Mixed chemistry was the problem at this site on TusB/DsrH, a sulfur relay protein from Acinetobacter. A helix and its neighbouring strands presented aromatic and aliphatic side chains among glutamines, lysines and an arginine, so a binder faced greasy surface and polar groups side by side.

Target sequence: MENQIYLIQSDYLKTQIHLSSLSQIADKTDPIILMGEAALHYNSSSLHIFENVYVLQADKLLVNMEMLPSNLKFIDYQQFAKIILQSKHCIRLN

Starting nanobody (VHH): QVQLVESGGGLVQAGGSLRLSCTASGRTSSILIMAWFRQAPGKERDRVSAILISDGSTWYHDSVKGRFTISRDNAKNTVYLQMNSLKPEDTAVYYCAADASDPSGLLPPDWYWGQGTQVTVSS

Here is the predicted structure of the unmutated complex.
């Protein structure tokens, strides 16, 4: 079973718009990867329905560890590559 | 910072075989995945196969499983795509791609692309 992967690489404000759209169109099992400024939305209510939300270790300082949602995981570059490998389609939202 | 050069394309009759090569240069230690994509006229570019550099795990599009094999030679920074039992629908420009990390750690991983090599399968 091949999921679509969503890479959210937009600035803070544009990310809010992307997440609202994703909550309506993406499947709950689709991996969501928040990169750069997008990681500041780590606790957005739009992400609650998704089973797998990822933030790169390089962006860890943007996340409050005391308020970490249960569906959010940190990944290094090798784990990122494995997630990308497993999917036919990778959709980048800039 | 990563350059990719493809070779091995050409004209072949249906049922034949070709082997594509892609050699990486530059900051090759940053490469996480190497992949082959193809684009037929009027169609979008699709991923055909990929290989994870760290452990050699592979992925194949359903349309090529059992016919195509991706492999690597890390000493030469080269990946290969062995294409057997070729069909006219395999006709496309084949691109090598690499997803590589940023050495500073400040930027997300990004894709580098080769120039492409034409594969034409005649009936």
């Amino acid at each position: 079973m091949e999921n679509q992967i969503y890479l959210i690489q937009s600035d803070y404000l544009k990310t809010q718009i992307h997440l609202s759209s994703l909550s309506q169109i993406a499947d709950k099992t689709d991996p969501i990867i928040l990169m750069g400024e997008a990681a500041l939305h780590y606790n957005s209510s739009s992400l609650h329905i998704f089973e797998n939300v990822y933030v790169l270790q390089a962006d860890k300082l943007l996340v409050n560890m005391e308020m970490l949602p249960s569906n959010l995981k940190f990944i290094d570059y090798q784990q990122f590559a494995k997630i990308i490998l497993q999917s036919k389609h990778c959709i980048r939202l800039n | 910072q990563v350059q990719l050069v493809e070779s091995g394309g050409g004209l072949v009759q249906a049922g034949g075989s070709l082997r594509l090569s892609c050699t990486a240069s530059g900051r090759t230690s940053s490469i996480l995945i190497m992949a082959w994509f193809r684009q037929a006229p009027g169609k979008e570019r699709d991923r055909v196969s990929a290989i994870l550099i760290s452990d050699g795990s592979t992925w194949y599009h359903d349309s090529v499983k059992g016919r195509f094999t991706i492999s690597r030679d890390n000493a030469k920074n080269t990946v290969y795509l062995q294409m057997n039992s070729l069909k006219p629908e395999d006709t496309a420009v084949y691109y090598c791609a690499a997803d590589a990390s940023d050495p500073s750690g400040l930027l997300p991983p990004d894709w580098y692309w080769g120039q492409g090599t034409q594969v034409t399968v005649s009936s």

Nothing was measured in a lab: every structure was computed, and every effect was called from the predicted interface. Numbering ran sequentially along each chain, not by an antibody scheme. Each design was compared with the reference, meaning the best design up to that point.

The first design made S101I in CDR3. The old serine had no contacts to assign, because the starting nanobody could not be placed reliably on the target. Next to that reference, the variant was predicted to bind better, and it became the reference. I101 lay against target Y77, suggesting that a branched side chain gave the loop a foothold on the aromatic ring.

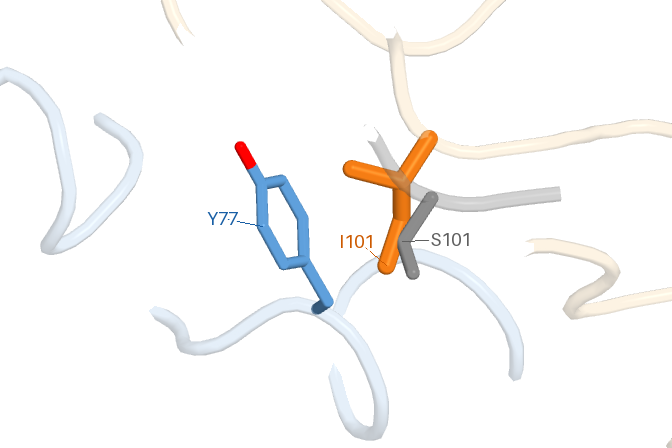
S101I beside target Y77, with the old side chain in gray, the new one in orange and target residues in blue. Only one of the repeated predictions is pictured each time, with dashes for its possible hydrogen bonds; the description keeps to bonds found in a majority of the models.

L32I altered a CDR1 leucine that rested on target Y77 and A81. Put simply, the edit was predicted to make the binder stick far less tightly. The model no longer settled on a pose. Isoleucine is just as greasy but branches closer to the backbone, so shape probably mattered here.

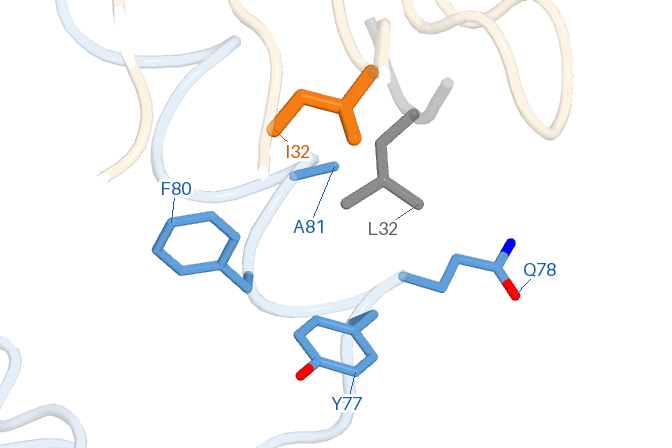
L32I with target Y77, Q78, F80 and A81.

D110S removed a CDR3 aspartate that formed a salt bridge with target R92. In this binder, the edit left predicted binding about the same, and it was not kept. S110 made no lasting contact, while binder P109 gained target M35 and framework R47 lost its packing against target L85. The salt bridge seemed dispensable.

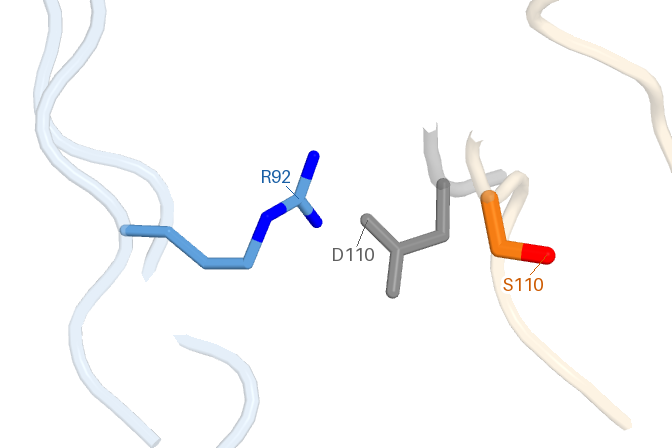
D110S with target R92.

L32R put a charge in place of the leucine lying against target Y77 and A81. The edit appeared highly detrimental to predicted binding. Again no reliable pose emerged. A long, charged side chain was plausibly a poor match for a spot made of a ring and a methyl group.

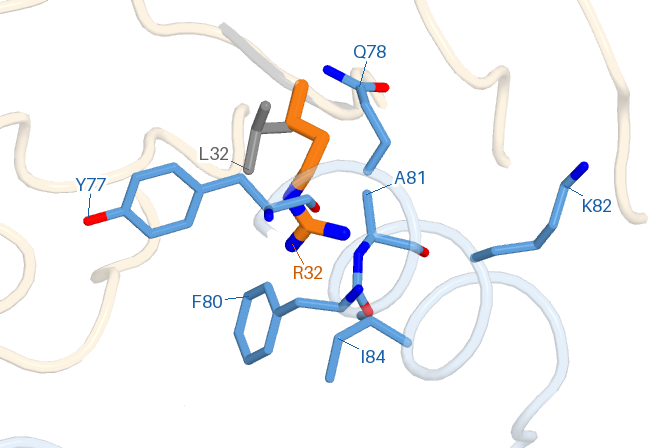
L32R, laid onto the earlier design's pose, with target Y77, Q78, F80, A81, K82 and I84.

D110Y replaced the aspartate paired with target R92 by an aromatic residue. Once it was made, the binder was expected to grip more tightly, and this design became the reference. Y110 met target I84, and binder L106 gained target M35, L56 and Y77. Binder P108 left target Q9 and M35, and binder R47 lost its packing with L85. Since serine had changed little, the gain likely came from the ring and the resettled loop rather than from removing the charge.

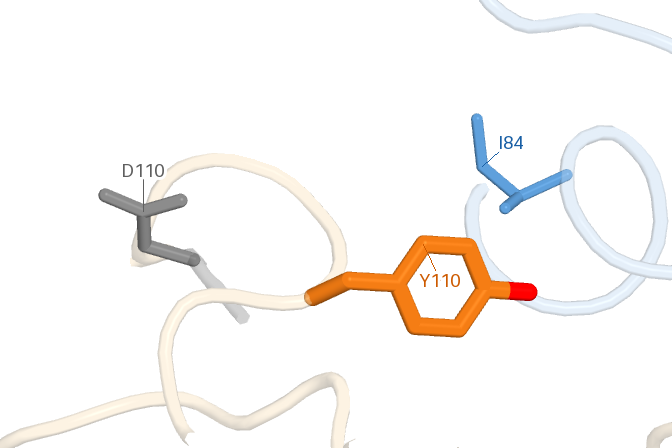
D110Y with target I84, the old binder laid onto the new pose.

The next design combined L32F, D55S and Y110F. In the reference, L32 touched target A81, D55 in CDR2 formed a salt bridge with target K82, and Y110 touched target I84. Following these edits, the binder was predicted to bind far more weakly. It could not be placed with confidence. The earlier sensitivity of position 32 made L32F a suspect, but this design could not separate the edits.

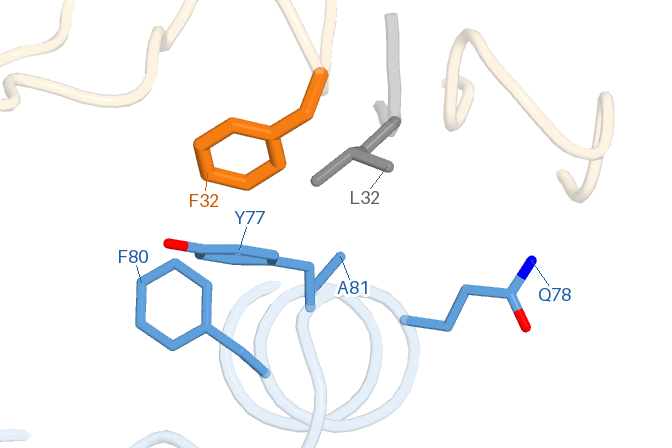
L32F with target Y77, Q78, F80 and A81.

D99L, I101T and W111G came together in CDR3. D99 only grazed target F80 and I84, I101 lay on target Y77, and W111 had no consistent contact. Next to the reference, the variant was predicted to bind better, and all three edits were carried forward. L99 nestled against target F80, A81 and I84, T101 kept Y77, and G111 stayed uninvolved, while binder L106 lost target L56. Trading a carboxylate for leucine beside nonpolar residues was an attractive explanation, though no design isolated it.

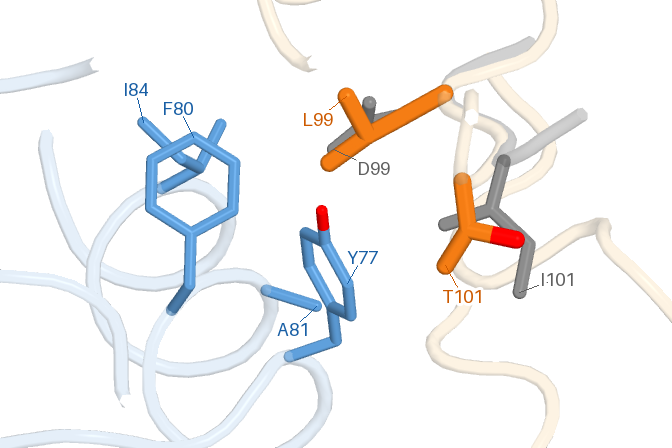
D99L and I101T with target Y77, F80, A81 and I84.

Y110D restored the aspartate in place of the tyrosine touching target I84. Put simply, it was predicted to make the binder stick less tightly, so tyrosine stayed. D110 found no stable partner, not even R92. Binder L99 lost target F80 and binder P109 lost target L7. New contacts from binder L32, S54 and G105, to target F80, Q78 and Y77 respectively, apparently did not compensate. The ring may have helped seat the surrounding loop.

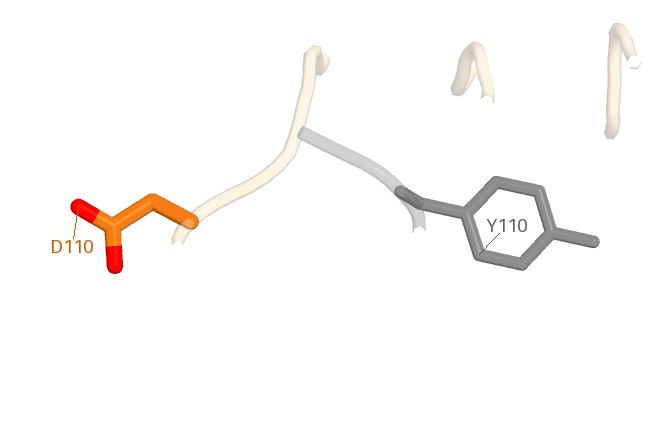
Y110D, with the old binder laid onto the new pose and no target residue near enough to draw.

S54N lengthened a CDR2 serine that hydrogen-bonded to target Q78. In this binder, the edit did not appreciably alter predicted binding, and serine was retained. N54 leaned on Q78 without the hydrogen bond, suggesting that either small polar residue could serve.

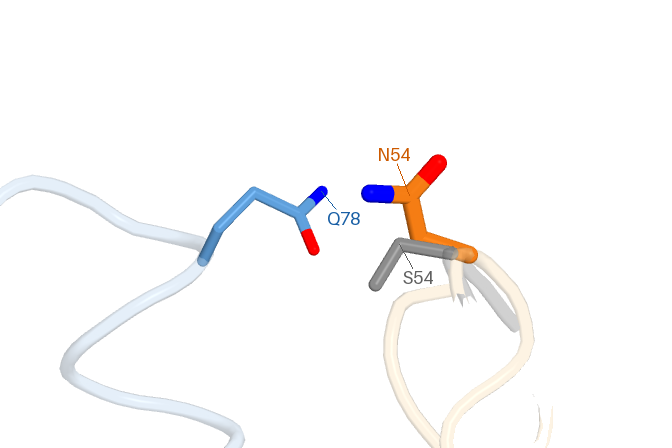
S54N with target Q78.

I33Y enlarged a CDR1 isoleucine that sat against target A81, I84 and L85. The edit appeared strongly detrimental to computed binding. Y33 reached only I84. A rigid ring with a polar tip was probably ill suited to this nonpolar stretch of helix.

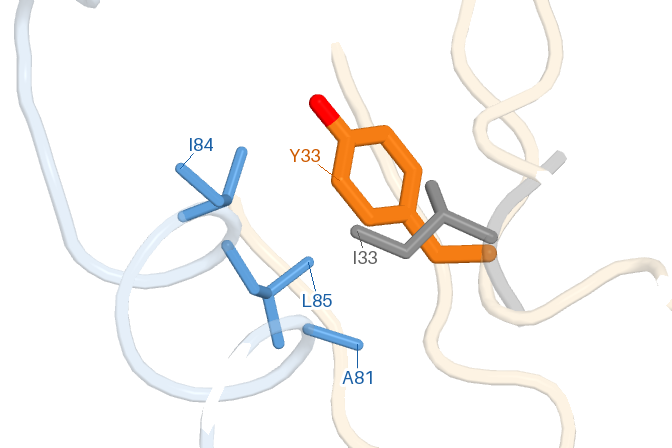
I33Y with target A81, I84 and L85.

L52G, D55N and G105P were made together. In CDR2, L52 covered target A81 and D55 paired with target K82, while G105 in CDR3 had no regular partner. Once these edits were made, the binder was expected to grip far more loosely. G52 merely brushed target L85, and neither N55 nor P105 held a contact. Lost leucine packing, lost charge and a stiffer loop could each have contributed.

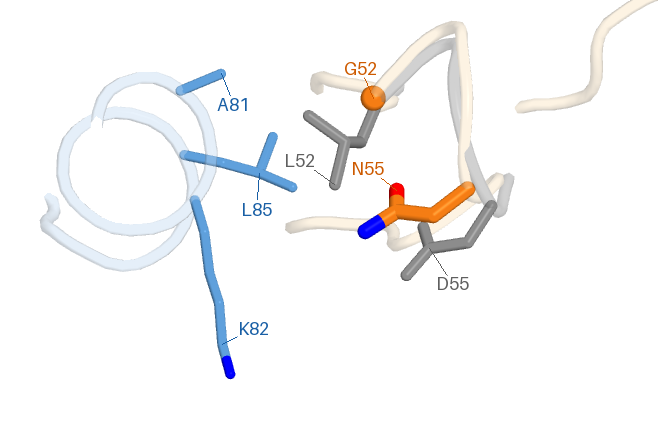
L52G and D55N with target A81, K82 and L85.

I51L changed a CDR2 residue that only skimmed target L85. Following the edit, the binder was predicted to bind about as strongly as before, and the reference stood. L51 was equally marginal. Binder W59 picked up target E2 and the salt bridge from binder D55 to target K82 disappeared, hinting that this bridge was not essential.

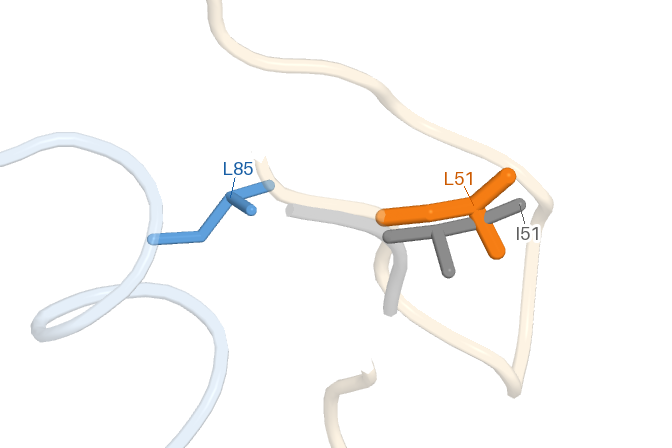
I51L with target L85.

Another CDR3 design combined L99F, L106F and Y110P. L99 lay against target F80, A81 and I84, L106 lightly touched target Q9 and M35, and Y110 rested on target I84. Next to the reference, the variant was predicted to bind worse. F99 kept the leucine's partners and F106 met target M35, Y77 and F80, but P110 lost hold of the target and the D55 salt bridge broke. Losing the ring at 110 would fit the Y110D result, although the edits were not separated.

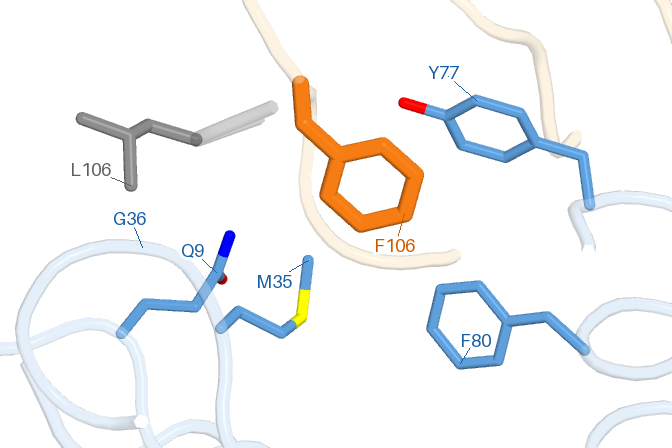
L106F with target Q9, M35, G36, Y77 and F80.

I33F put a ring without a hydroxyl in place of the isoleucine touching target A81, I84 and L85. Put simply, it was predicted to make the binder stick less tightly. F33 kept A81 and I84 but lost L85, and binder L99 came away from I84. The penalty was smaller than with tyrosine, suggesting that ring bulk was unwelcome and the hydroxyl added to the cost.

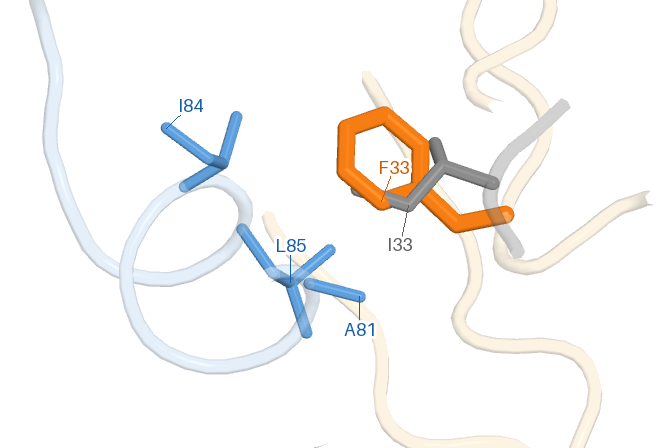
I33F with target A81, I84 and L85.

L106S shrank the CDR3 leucine that glanced off target Q9 and M35. In this binder, predicted binding was essentially unaltered, and the edit was not adopted. Backbone hydrogen bonds formed from binder S106 to target R92, D102 to Y77 and G105 to Q9, while the D55 salt bridge was lost. The loop seemed able to exchange slight packing for polar contacts.

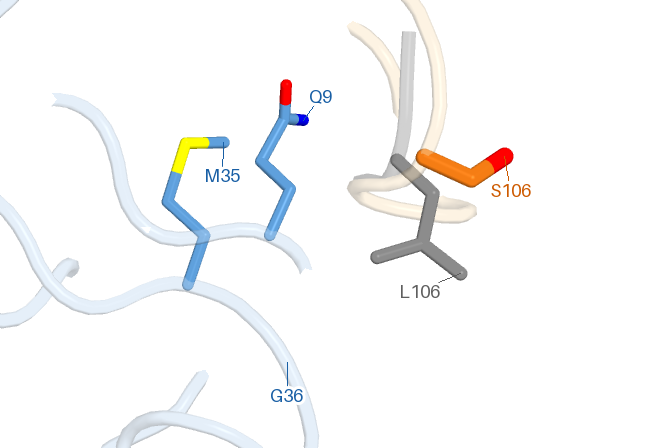
L106S with target Q9, M35 and G36.

I33L swapped the isoleucine against target A81, I84 and L85 for its isomer. The edit appeared inconsequential for predicted binding, and isoleucine stayed. L33 retained only L85, so the number of partners did not explain the results at this position. Both tolerated residues were aliphatic and touched L85, whereas both rings had lost it.

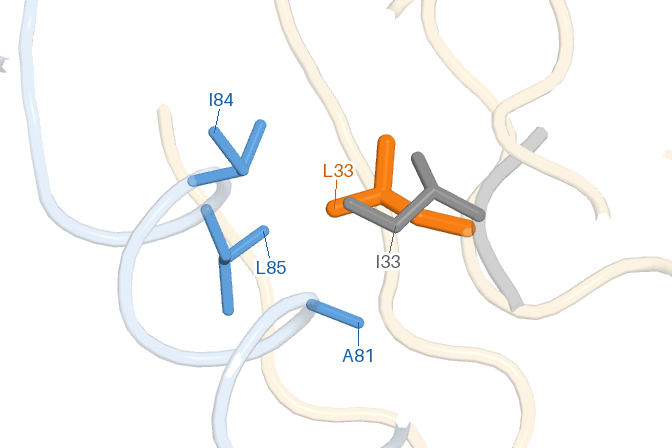
I33L with target A81, I84 and L85.

Y110F removed the hydroxyl from the tyrosine on target I84. Once it was made, the binder was expected to grip about as tightly as the reference, which was kept. F110 still met I84, and binder D102 gained a backbone hydrogen bond to target Y77. The ring thus seemed to be what counted, making L32F or D55S the likelier cause of the earlier combined loss.

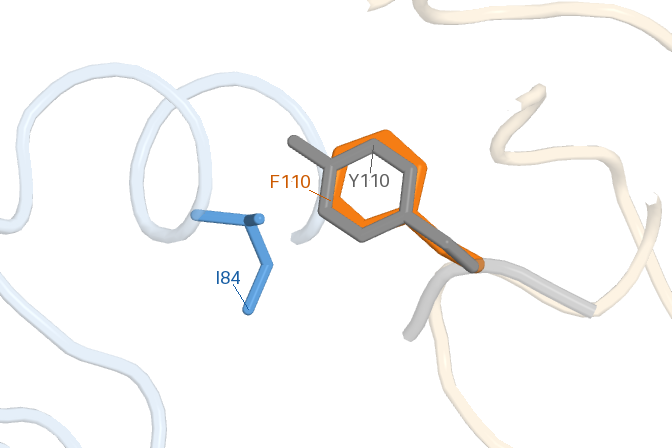
Y110F with target I84.

The best design overall was the one made by D99L, I101T and W111G, and it differed from the start by D99L, S101T, D110Y and W111G. It was predicted to bind far better than the starting nanobody, with moderate confidence in the modelled interface.

Final sequence: QVQLVESGGGLVQAGGSLRLSCTASGRTSSILIMAWFRQAPGKERDRVSAILISDGSTWYHDSVKGRFTISRDNAKNTVYLQMNSLKPEDTAVYYCAALATDPSGLLPPYGYWGQGTQVTVSS

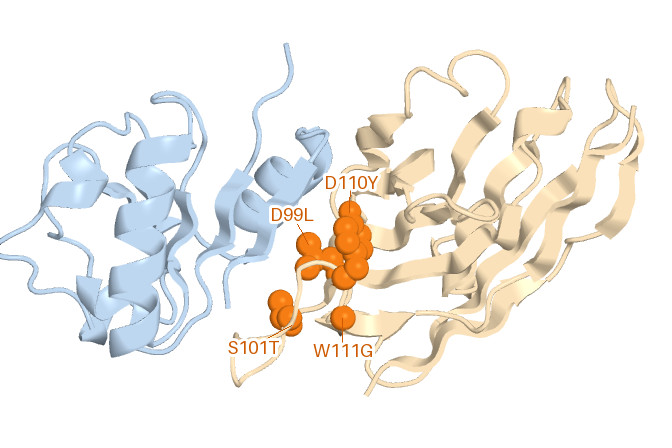
The whole final complex, with the target in pale blue, the binder in pale orange and side chains that differ from the start as orange spheres.

The predictions favored well-fitted nonpolar cover over the target helix at Y77, F80, A81, I84 and L85. On the binder, that meant leucine at 32, isoleucine or leucine at 33, and tyrosine or phenylalanine at 110. The best design also placed L52 and L99 on this face, though neither was tested alone, and a branched residue at 101 against Y77, first isoleucine and later threonine. Around them, binder R47 hydrogen-bonded to the target backbone at I84, L85 and S87, W59 lay on L85 and K88, and L107 to P109 reached target Q9, R92, L7 and C90, all without being edited.

Binder positions 51, 54 and 106 tolerated the single substitutions tried, and the salt bridges to target K82 and R92 could be lost without a clear predicted cost. The predictions argued against replacing L32, even with its isomer, against rings at 33, and against giving up the ring at 110.